A nanobody against NADH dehydrogenase 1 beta subcomplex subunit 7

The starting design was a 126-residue nanobody set against a loop and neighboring helices of metazoan NADH dehydrogenase [ubiquinone] 1 beta subcomplex subunit 7. All structures and binding outcomes here are computer predictions, not measurements. Numbering is sequential along each chain and follows no antibody scheme.

Target sequence: MAEKTERVMRVTAQEMADAKIPLNGRDYCAHLLIPLLKCRKETYYFPWKCHHEKHAWDKCQYDDLMYRTREKERRKLQEKGHL

Starting design: DVQLVESGGGLVQAGGSLRLSCAASGFTFSKAYMYWGRQAPGKGREWVSGINPDGSVTAYASSVKGRFTISRDNAKNTLYLQMNNLKPEDTALYYCVKLLADDDDEEDYFYLLYYWGQGTQVTVSS

Modelled complex:
Amino acid sequence: MAEKTERVMRVTAQEMADAKIPLNGRDYCAHLLIPLLKCRKETYYFPWKCHHEKHAWDKCQYDDLMYRTREKERRKLQEKGHL
Amino acid sequence: DVQLVESGGGLVQAGGSLRLSCAASGFTFSKAYMYWGRQAPGKGREWVSGINPDGSVTAYASSVKGRFTISRDNAKNTLYLQMNNLKPEDTALYYCVKLLADDDDEEDYFYLLYYWGQGTQVTVSS
Repeated sequence: MAEKTERVMRVTAQEMADAKIPLNGRDYCAHLLIPLLKCRKETYYFPWKCHHEKHAWDKCQYDDLMYRTREKERRKLQEKGHL
Repeated sequence: DVQLVESGGGLVQAGGSLRLSCAASGFTFSKAYMYWGRQAPGKGREWVSGINPDGSVTAYASSVKGRFTISRDNAKNTLYLQMNNLKPEDTALYYCVKLLADDDDEEDYFYLLYYWGQGTQVTVSS
């Protein structure tokens, strides 16, 4: 069954700007990207650090992709049903 | 272009020592995060050690901590790995690795990408 939960931005535009998030990272997962970038800087970008933060952000990115895919399919069915 | 040329590998008896060098060019070495990685036969690549740009912070995989020492000479654009008390398990192709850093502009380290050298072989016999 397609999920119908509305997504919300969990951080403000000012918070994203203050954290210097690049534009392609300013999405519904930005609240998880901010702590990831902070962890990476604090741990000197060592590649074996920040696994928990990376996992949380990755999961959000995957869930967002699935949401967008389900919404695209829901719209196609809705359009076909109204015709 | 980024170039990383490793040297100093060879055949050594267990308990011996080797010092690896990595000559770096094509970037500002003193601003780069640098690492050593390795790949043993039949295994995936693993991270061995890392060092920040001014050399003040180092880190090591648990399997090499206390035996290996990473260092850098920014005047010579050279990264080093001192390997002591070598074991047969240390046999691997050793790579010099550079974090492909954005510059100091608005770009951050959104996707961590690394440039790996061609490697130098270390073989530890028992």

The binder met two patches. The first was the target's aromatic loop, Y44, Y45, F46, P47 and W48. Against it lay binder Y33 and Y35 from CDR1, framework W47, V57 and A59 from CDR2, and L99, Y109 and Y114 from CDR3. Binder Y35 and Y114 also hydrogen-bonded to the backbone of target Y45. At the second patch, binder F110 nestled among target P22, G25, L33 and W57. The backbones of binder Y109 and F110 hydrogen-bonded to target R40, and binder L112 leaned on that arginine.

Each mutant was built on the working design, the best so far, and compared with it.

With G50F/L99K in place, the binder appeared in the model to underperform the working design. No reliable pose emerged. Binder G50 had only grazed target F46 and W48, while L99 had rested on target Y45. A phenyl ring may have crowded the first site, or a charge may have suited the second poorly.

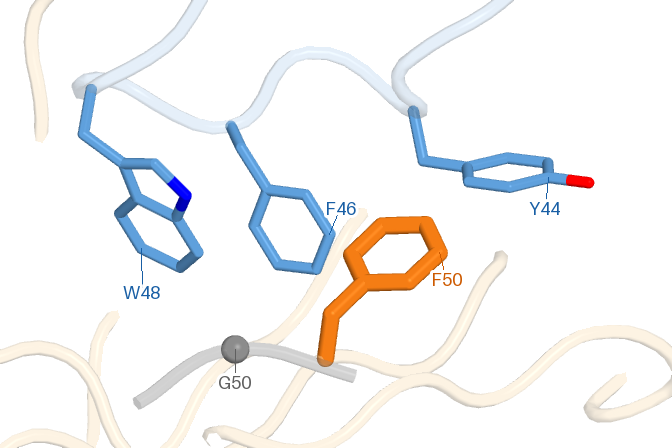
G50F near target Y44, F46 and W48, with the old side chain gray, the new one orange and target residues blue. Each close-up shows one of several predicted models, with close polar atoms joined by dashes; the description keeps to bonds found in a majority of the models.

The predicted outcome of L99G/D108E/Y111N for target engagement was essentially no change. Glycine gave up the contact with target Y45, and binder Y109 lost it too, but binder L100 moved against that ring, perhaps compensating. Binder E108 found no steady partner, and N111 only brushed target W57. Leucine 99 seemed dispensable in this setting.

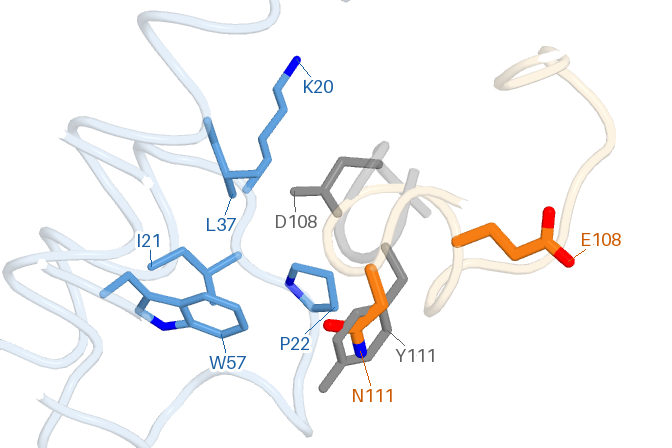
Y111N and D108E near target K20, P22, L37 and W57.

When D108E/Y109L/F110Y was introduced, the computed verdict for binding was impairment. The model could not place the binder confidently. Binder Y109 had lain against target Y45, and F110 had occupied the largely nonpolar patch around target L33. Losing the first ring or adding a hydroxyl to the second could each have been costly.

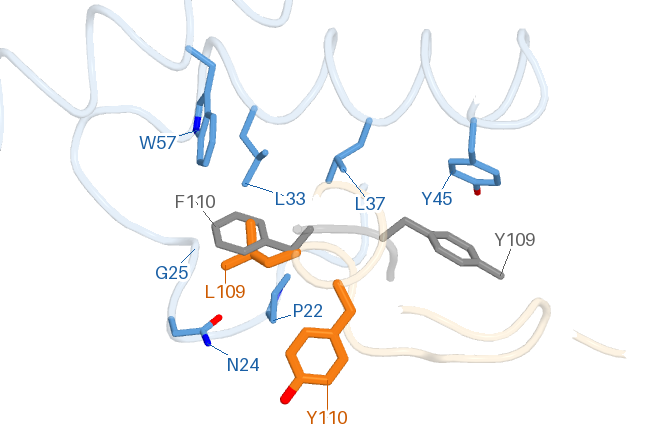
F110Y and Y109L near target P22, L33, Y45 and W57.

D108E/Y111N likely left complex formation unaffected. Neither binder position held a steady target contact before or afterward, which would explain the tolerance. The working design was still the starting sequence.

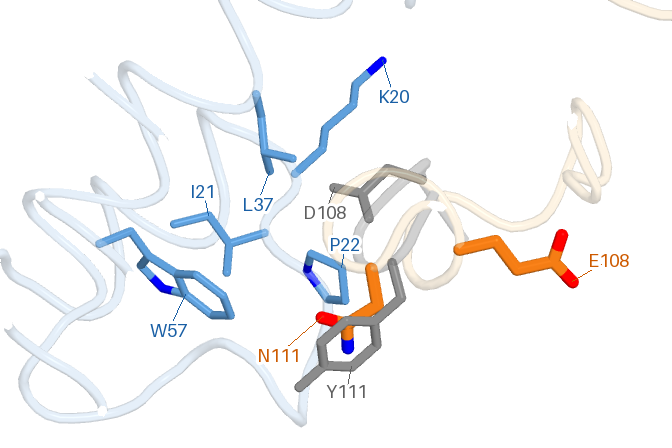
Y111N and D108E with target K20, I21, P22, L37 and W57.

According to the prediction, F110Y/L112F/Y114K made the binder worse at holding the target. No dependable pose was found. The mutations altered binder F110 in its nonpolar patch, L112 beside target R40, and Y114 on target P47. Tyrosine at 110 had now appeared in two losses, though never alone.

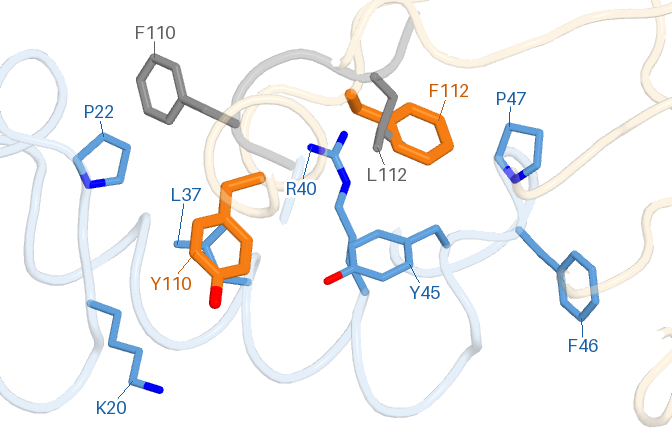
F110Y and L112F near target P22, L37, R40 and Y45.

Y33F/D108A/Y111Q was predicted to be neutral for binding, relative to the working design. Binder F33 lay against target Y44 and Y45 just as the tyrosine had, suggesting that its hydroxyl contributed little. Binder positions 108 and 111 again had no lasting contact.

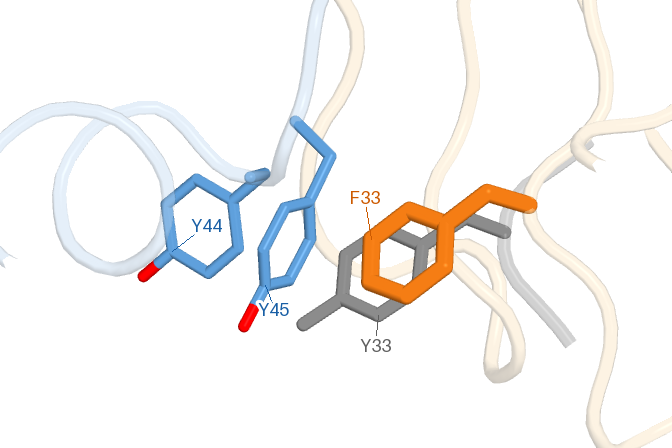
Y33F beside target Y44 and Y45.

With Y33W/G50F in place, the modelled binder fell short of the working design. Its placement was too uncertain to interpret. Both mutations added bulk facing the target's aromatic loop, where binder Y33 had already met Y44 and Y45 and G50 had skimmed F46 and W48. Crowding was a plausible cause.

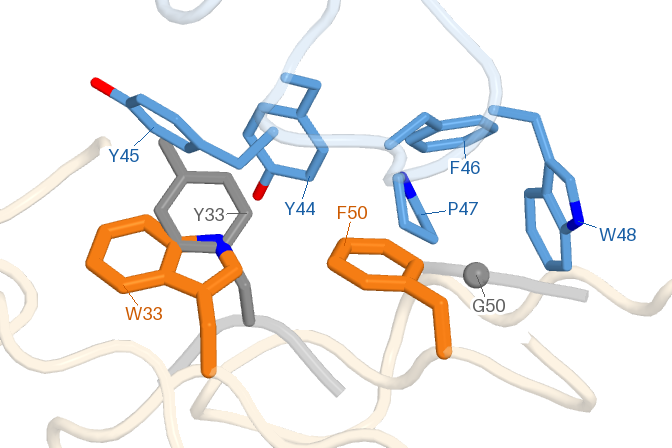
G50F and Y33W near target Y44, Y45, F46 and W48.

The computed outcome of A101R/D108E/Y114F was an improvement in engagement. Where alanine had made no steady contact, binder R101 reached target Y45. Binder E108, previously an idle aspartate, formed a salt bridge with target K41, lay against L37 and made a backbone-to-backbone hydrogen bond with K20. Binder F114 stayed on target P47 but lost the hydrogen bond to Y45.

D108E had produced no such contacts in earlier mutants, so its role probably depended on the accompanying mutations. All three were carried forward in the new working design.

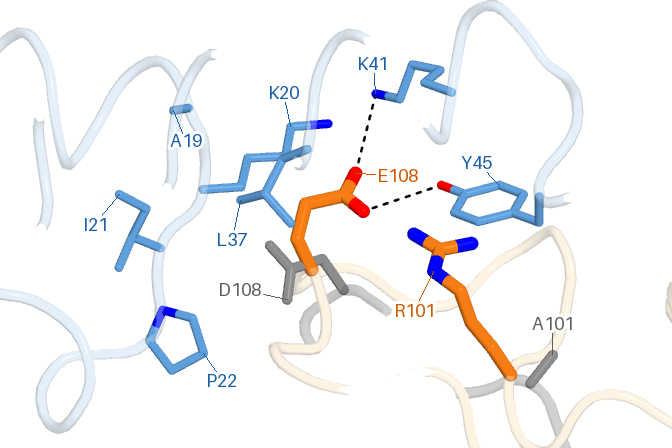
D108E and A101R near target K20, L37, K41 and Y45.

When Y35M/V57W was introduced, the predicted verdict was severe impairment. Binder M35 still touched target P47 but lost the tyrosine's contact with F46 and its hydrogen bond to the Y45 backbone. Binder W57 met target Y44 and F46, as valine had, so its extra bulk reached no new partner. Either mutation could have been responsible.

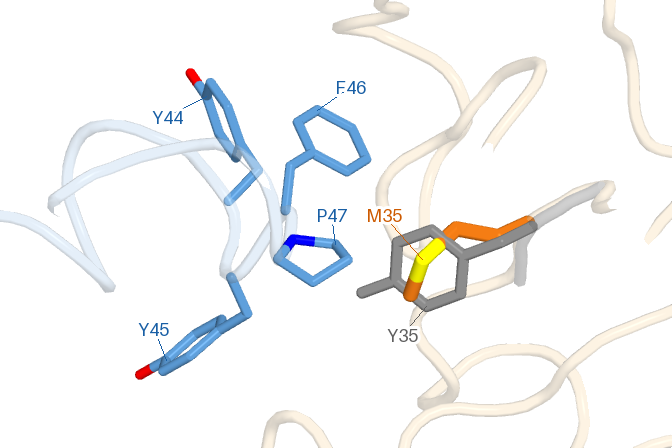
Y35M beside target Y44, Y45, F46 and P47.

Y33E/L112E likely disfavored complex formation. Binder E112 gained a salt bridge with target R40 and a contact with K54, but E33 kept only target Y44 and let go of Y45. Binder Y35 and N52 added contacts nearby. Exposed salt bridges often yield little because both charges must shed water, and this one apparently did not repay the loss of an aromatic ring and a leucine.

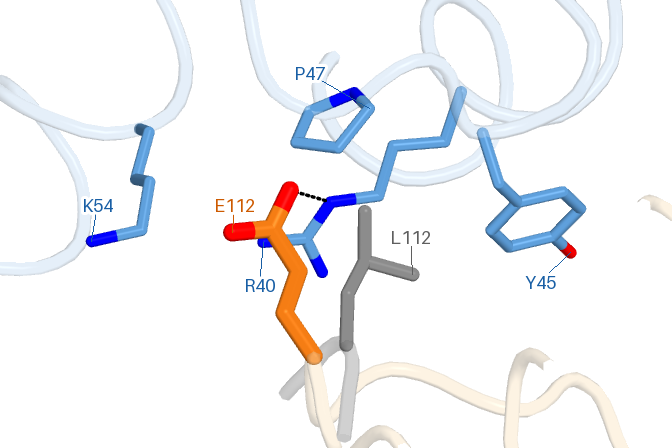
L112E near target R40, Y45, P47 and K54.

According to the model, G50N/T58G made the binder much worse at holding the target. Binder N50 pressed on target F46, while position 58 barely reached that ring before or after. Binder V57 lost both target Y44 and F46, although N52 gained Y44. Filling the space at 50, or loosening the backbone with glycine at 58, may have displaced CDR2.

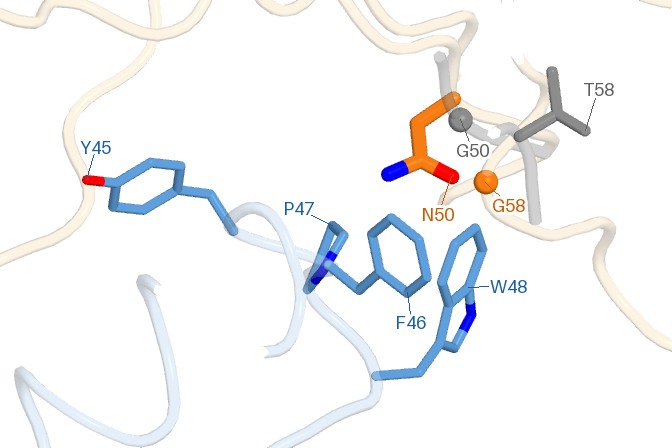
G50N and T58G near target Y45, F46, P47 and W48.

Y35N/L112P was expected to be strongly detrimental to binding. The model settled on no credible pose. Asparagine offered a small polar group where binder Y35 had covered target F46 and P47. Proline, replacing the leucine against target R40, may also have distorted CDR3.

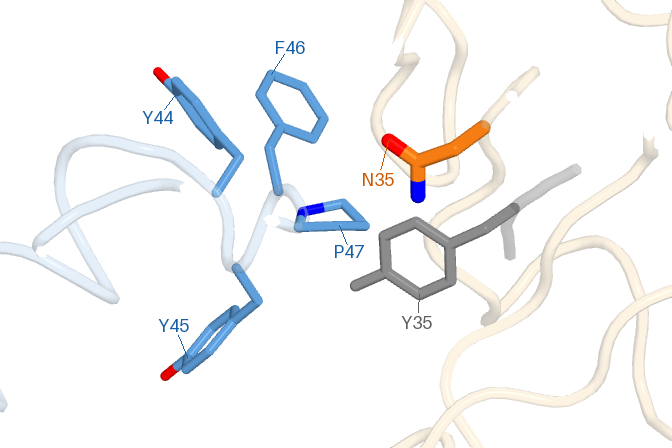
Y35N near target Y44, Y45, F46 and P47.

With N52P/F110L in place, the binder was predicted to outbind the working design. Binder P52 sat against target Y44, which asparagine had hardly touched; proline rings often pack well on aromatic faces. Binder L110 kept the phenylalanine's contacts with target P22, N24, G25, L33 and W57, and its backbone hydrogen bond to R40. That patch evidently did not require an aromatic ring. The credit could not be divided, and both mutations joined the working design.

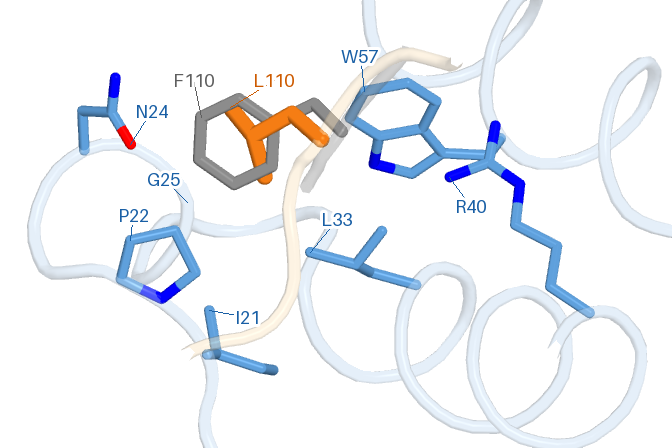
F110L among target P22, N24, G25, L33, R40 and W57.

The modelled outcome of E108Y/L110Y was a large loss of engagement. In the working design, binder E108 had contacted target K20 and L37 and hydrogen-bonded to the K20 backbone and to Y45. Tyrosine there merely grazed target P22. Binder Y110 retained target G25, L33, W57 and the bond to R40 but lost P22 and N24. This stretch of CDR3 seemed to accommodate the two rings poorly.

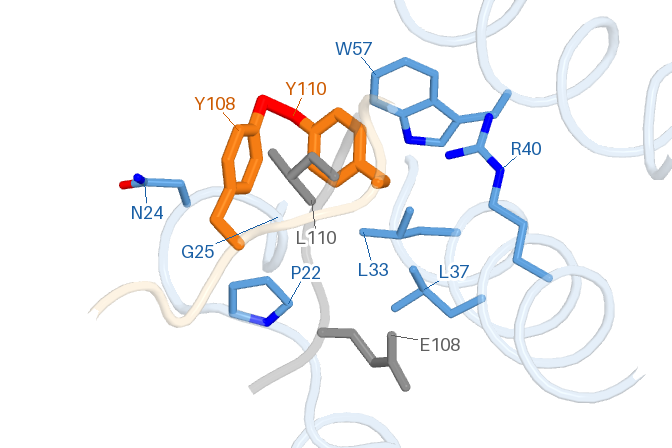
L110Y and E108Y near target P22, N24, L33, L37 and R40.

When A59I/E108R/L110F was introduced, the computed verdict was a steep decline in binding. Binder R108 lost all the glutamate's steady contacts, perhaps repelled by target K20, R40 and K41. Binder F110 lost target P22 and the bond to R40, while I59 kept target F46 but lost W48. Phenylalanine had been accommodated at 110 earlier, which made the other two mutations the likelier causes.

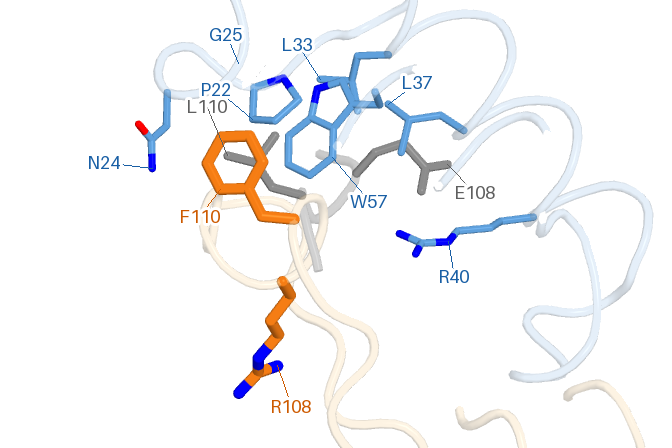
L110F and E108R near target P22, L33, L37, R40 and W57.

R101A/L110Y likely disfavored complex formation, and heavily. Binder A101 no longer reached target Y45, Y110 held none of the leucine's contacts, and the backbone of binder Y109 lost target R40. The middle of CDR3 seemed to have come away. Every mutant with tyrosine at 110 had fared worse, consistent with a poor fit for its hydroxyl, though none tested it alone.

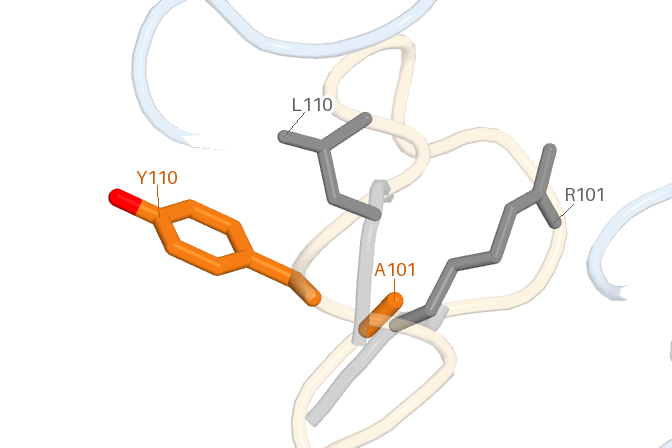
L110Y and R101A, with the old binder laid onto the new pose and no target residue near enough to draw.

According to the prediction, Y35L/L99Y made the binder better at holding the target. Binder L35 gave up target F46 and the hydrogen bond to Y45, but kept P47 and gained W48. Binder Y99 offered target Y45 a broad ring in place of leucine. Binder L112 also reached Y45, while R101 stopped packing against it and Y109 lost its bond to target R40.

The hydrogen bond from position 35 was therefore not essential. The smaller leucine may have made room for tyrosine at 99, though neither was tested separately. This mutant became the working design.

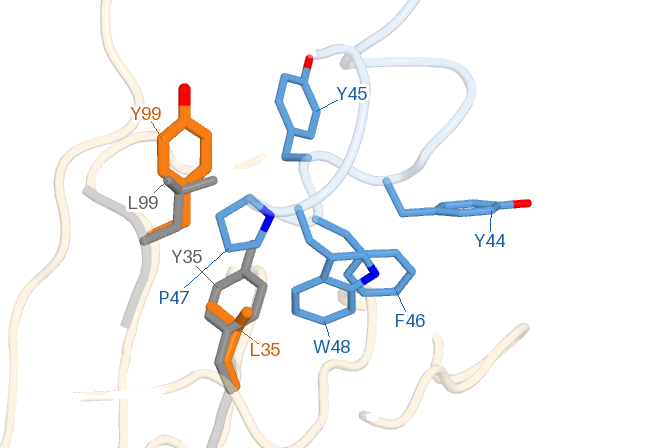
Y35L and L99Y beside target Y45, F46, P47 and W48.

L35Y/G50A/Y99W was predicted to be highly detrimental to binding, relative to the working design. Binder Y35 regained its bond to the target Y45 backbone but lacked the leucine's contact with W48. Binder A50 pressed on target F46 and W48, and W99 stayed on Y45. Elsewhere, binder R101 lost a hydrogen bond to target Y45, and E107 lost target P22. These contacts did not fully explain so large a drop, but three enlarged side chains may have overfilled the interface.

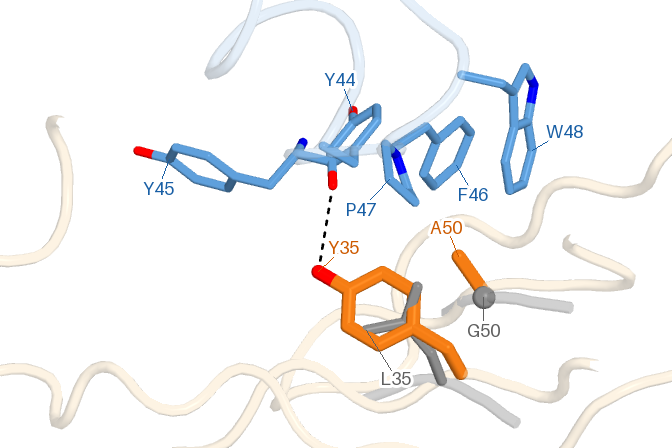
L35Y and G50A beside target Y45, F46, P47 and W48.

The best design overall carried Y35L/N52P/L99Y/A101R/D108E/F110L/Y114F. It had a confidently modelled interface and was predicted to bind far better than the start.

Final design: DVQLVESGGGLVQAGGSLRLSCAASGFTFSKAYMLWGRQAPGKGREWVSGIPPDGSVTAYASSVKGRFTISRDNAKNTLYLQMNNLKPEDTALYYCVKYLRDDDDEEEYLYLLFYWGQGTQVTVSS

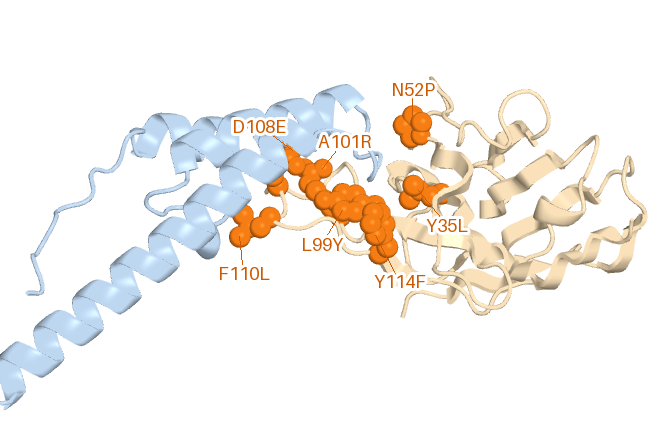
The whole final complex, with the target pale blue, the binder pale orange and side chains that differ from the start as orange spheres.

On the target's Y44 to W48 loop, the predictions favored close-fitting nonpolar cover. That meant tyrosine or phenylalanine at binder 33, with P52 and V57 against target Y44, and binder L35, W47, A59 and F114 around target F46, P47 and W48. Target Y45 was a hub, packed by binder Y33, Y99, E108 and L112 and hydrogen-bonded by R101 and E108.

At the second patch, they favored a hydroxyl-free hydrophobic residue at binder 110, leucine in the best design, lying against target P22, N24, G25 and L33 with its backbone bonded to R40. They also favored glutamate at binder 108, beside target K20 and L37. Binder Y111 ended up on target W57, although it had tolerated replacement early on.

The predictions argued against anything larger than glycine at binder 50, tyrosine at 110, arginine or tyrosine at 108, and extra bulk at 33, 57 or 59. Mutants with a charge at 33, 99, 112 or 114, or proline at 112, also fared worse. Because these mutations always came in combination, each warning remains an inference.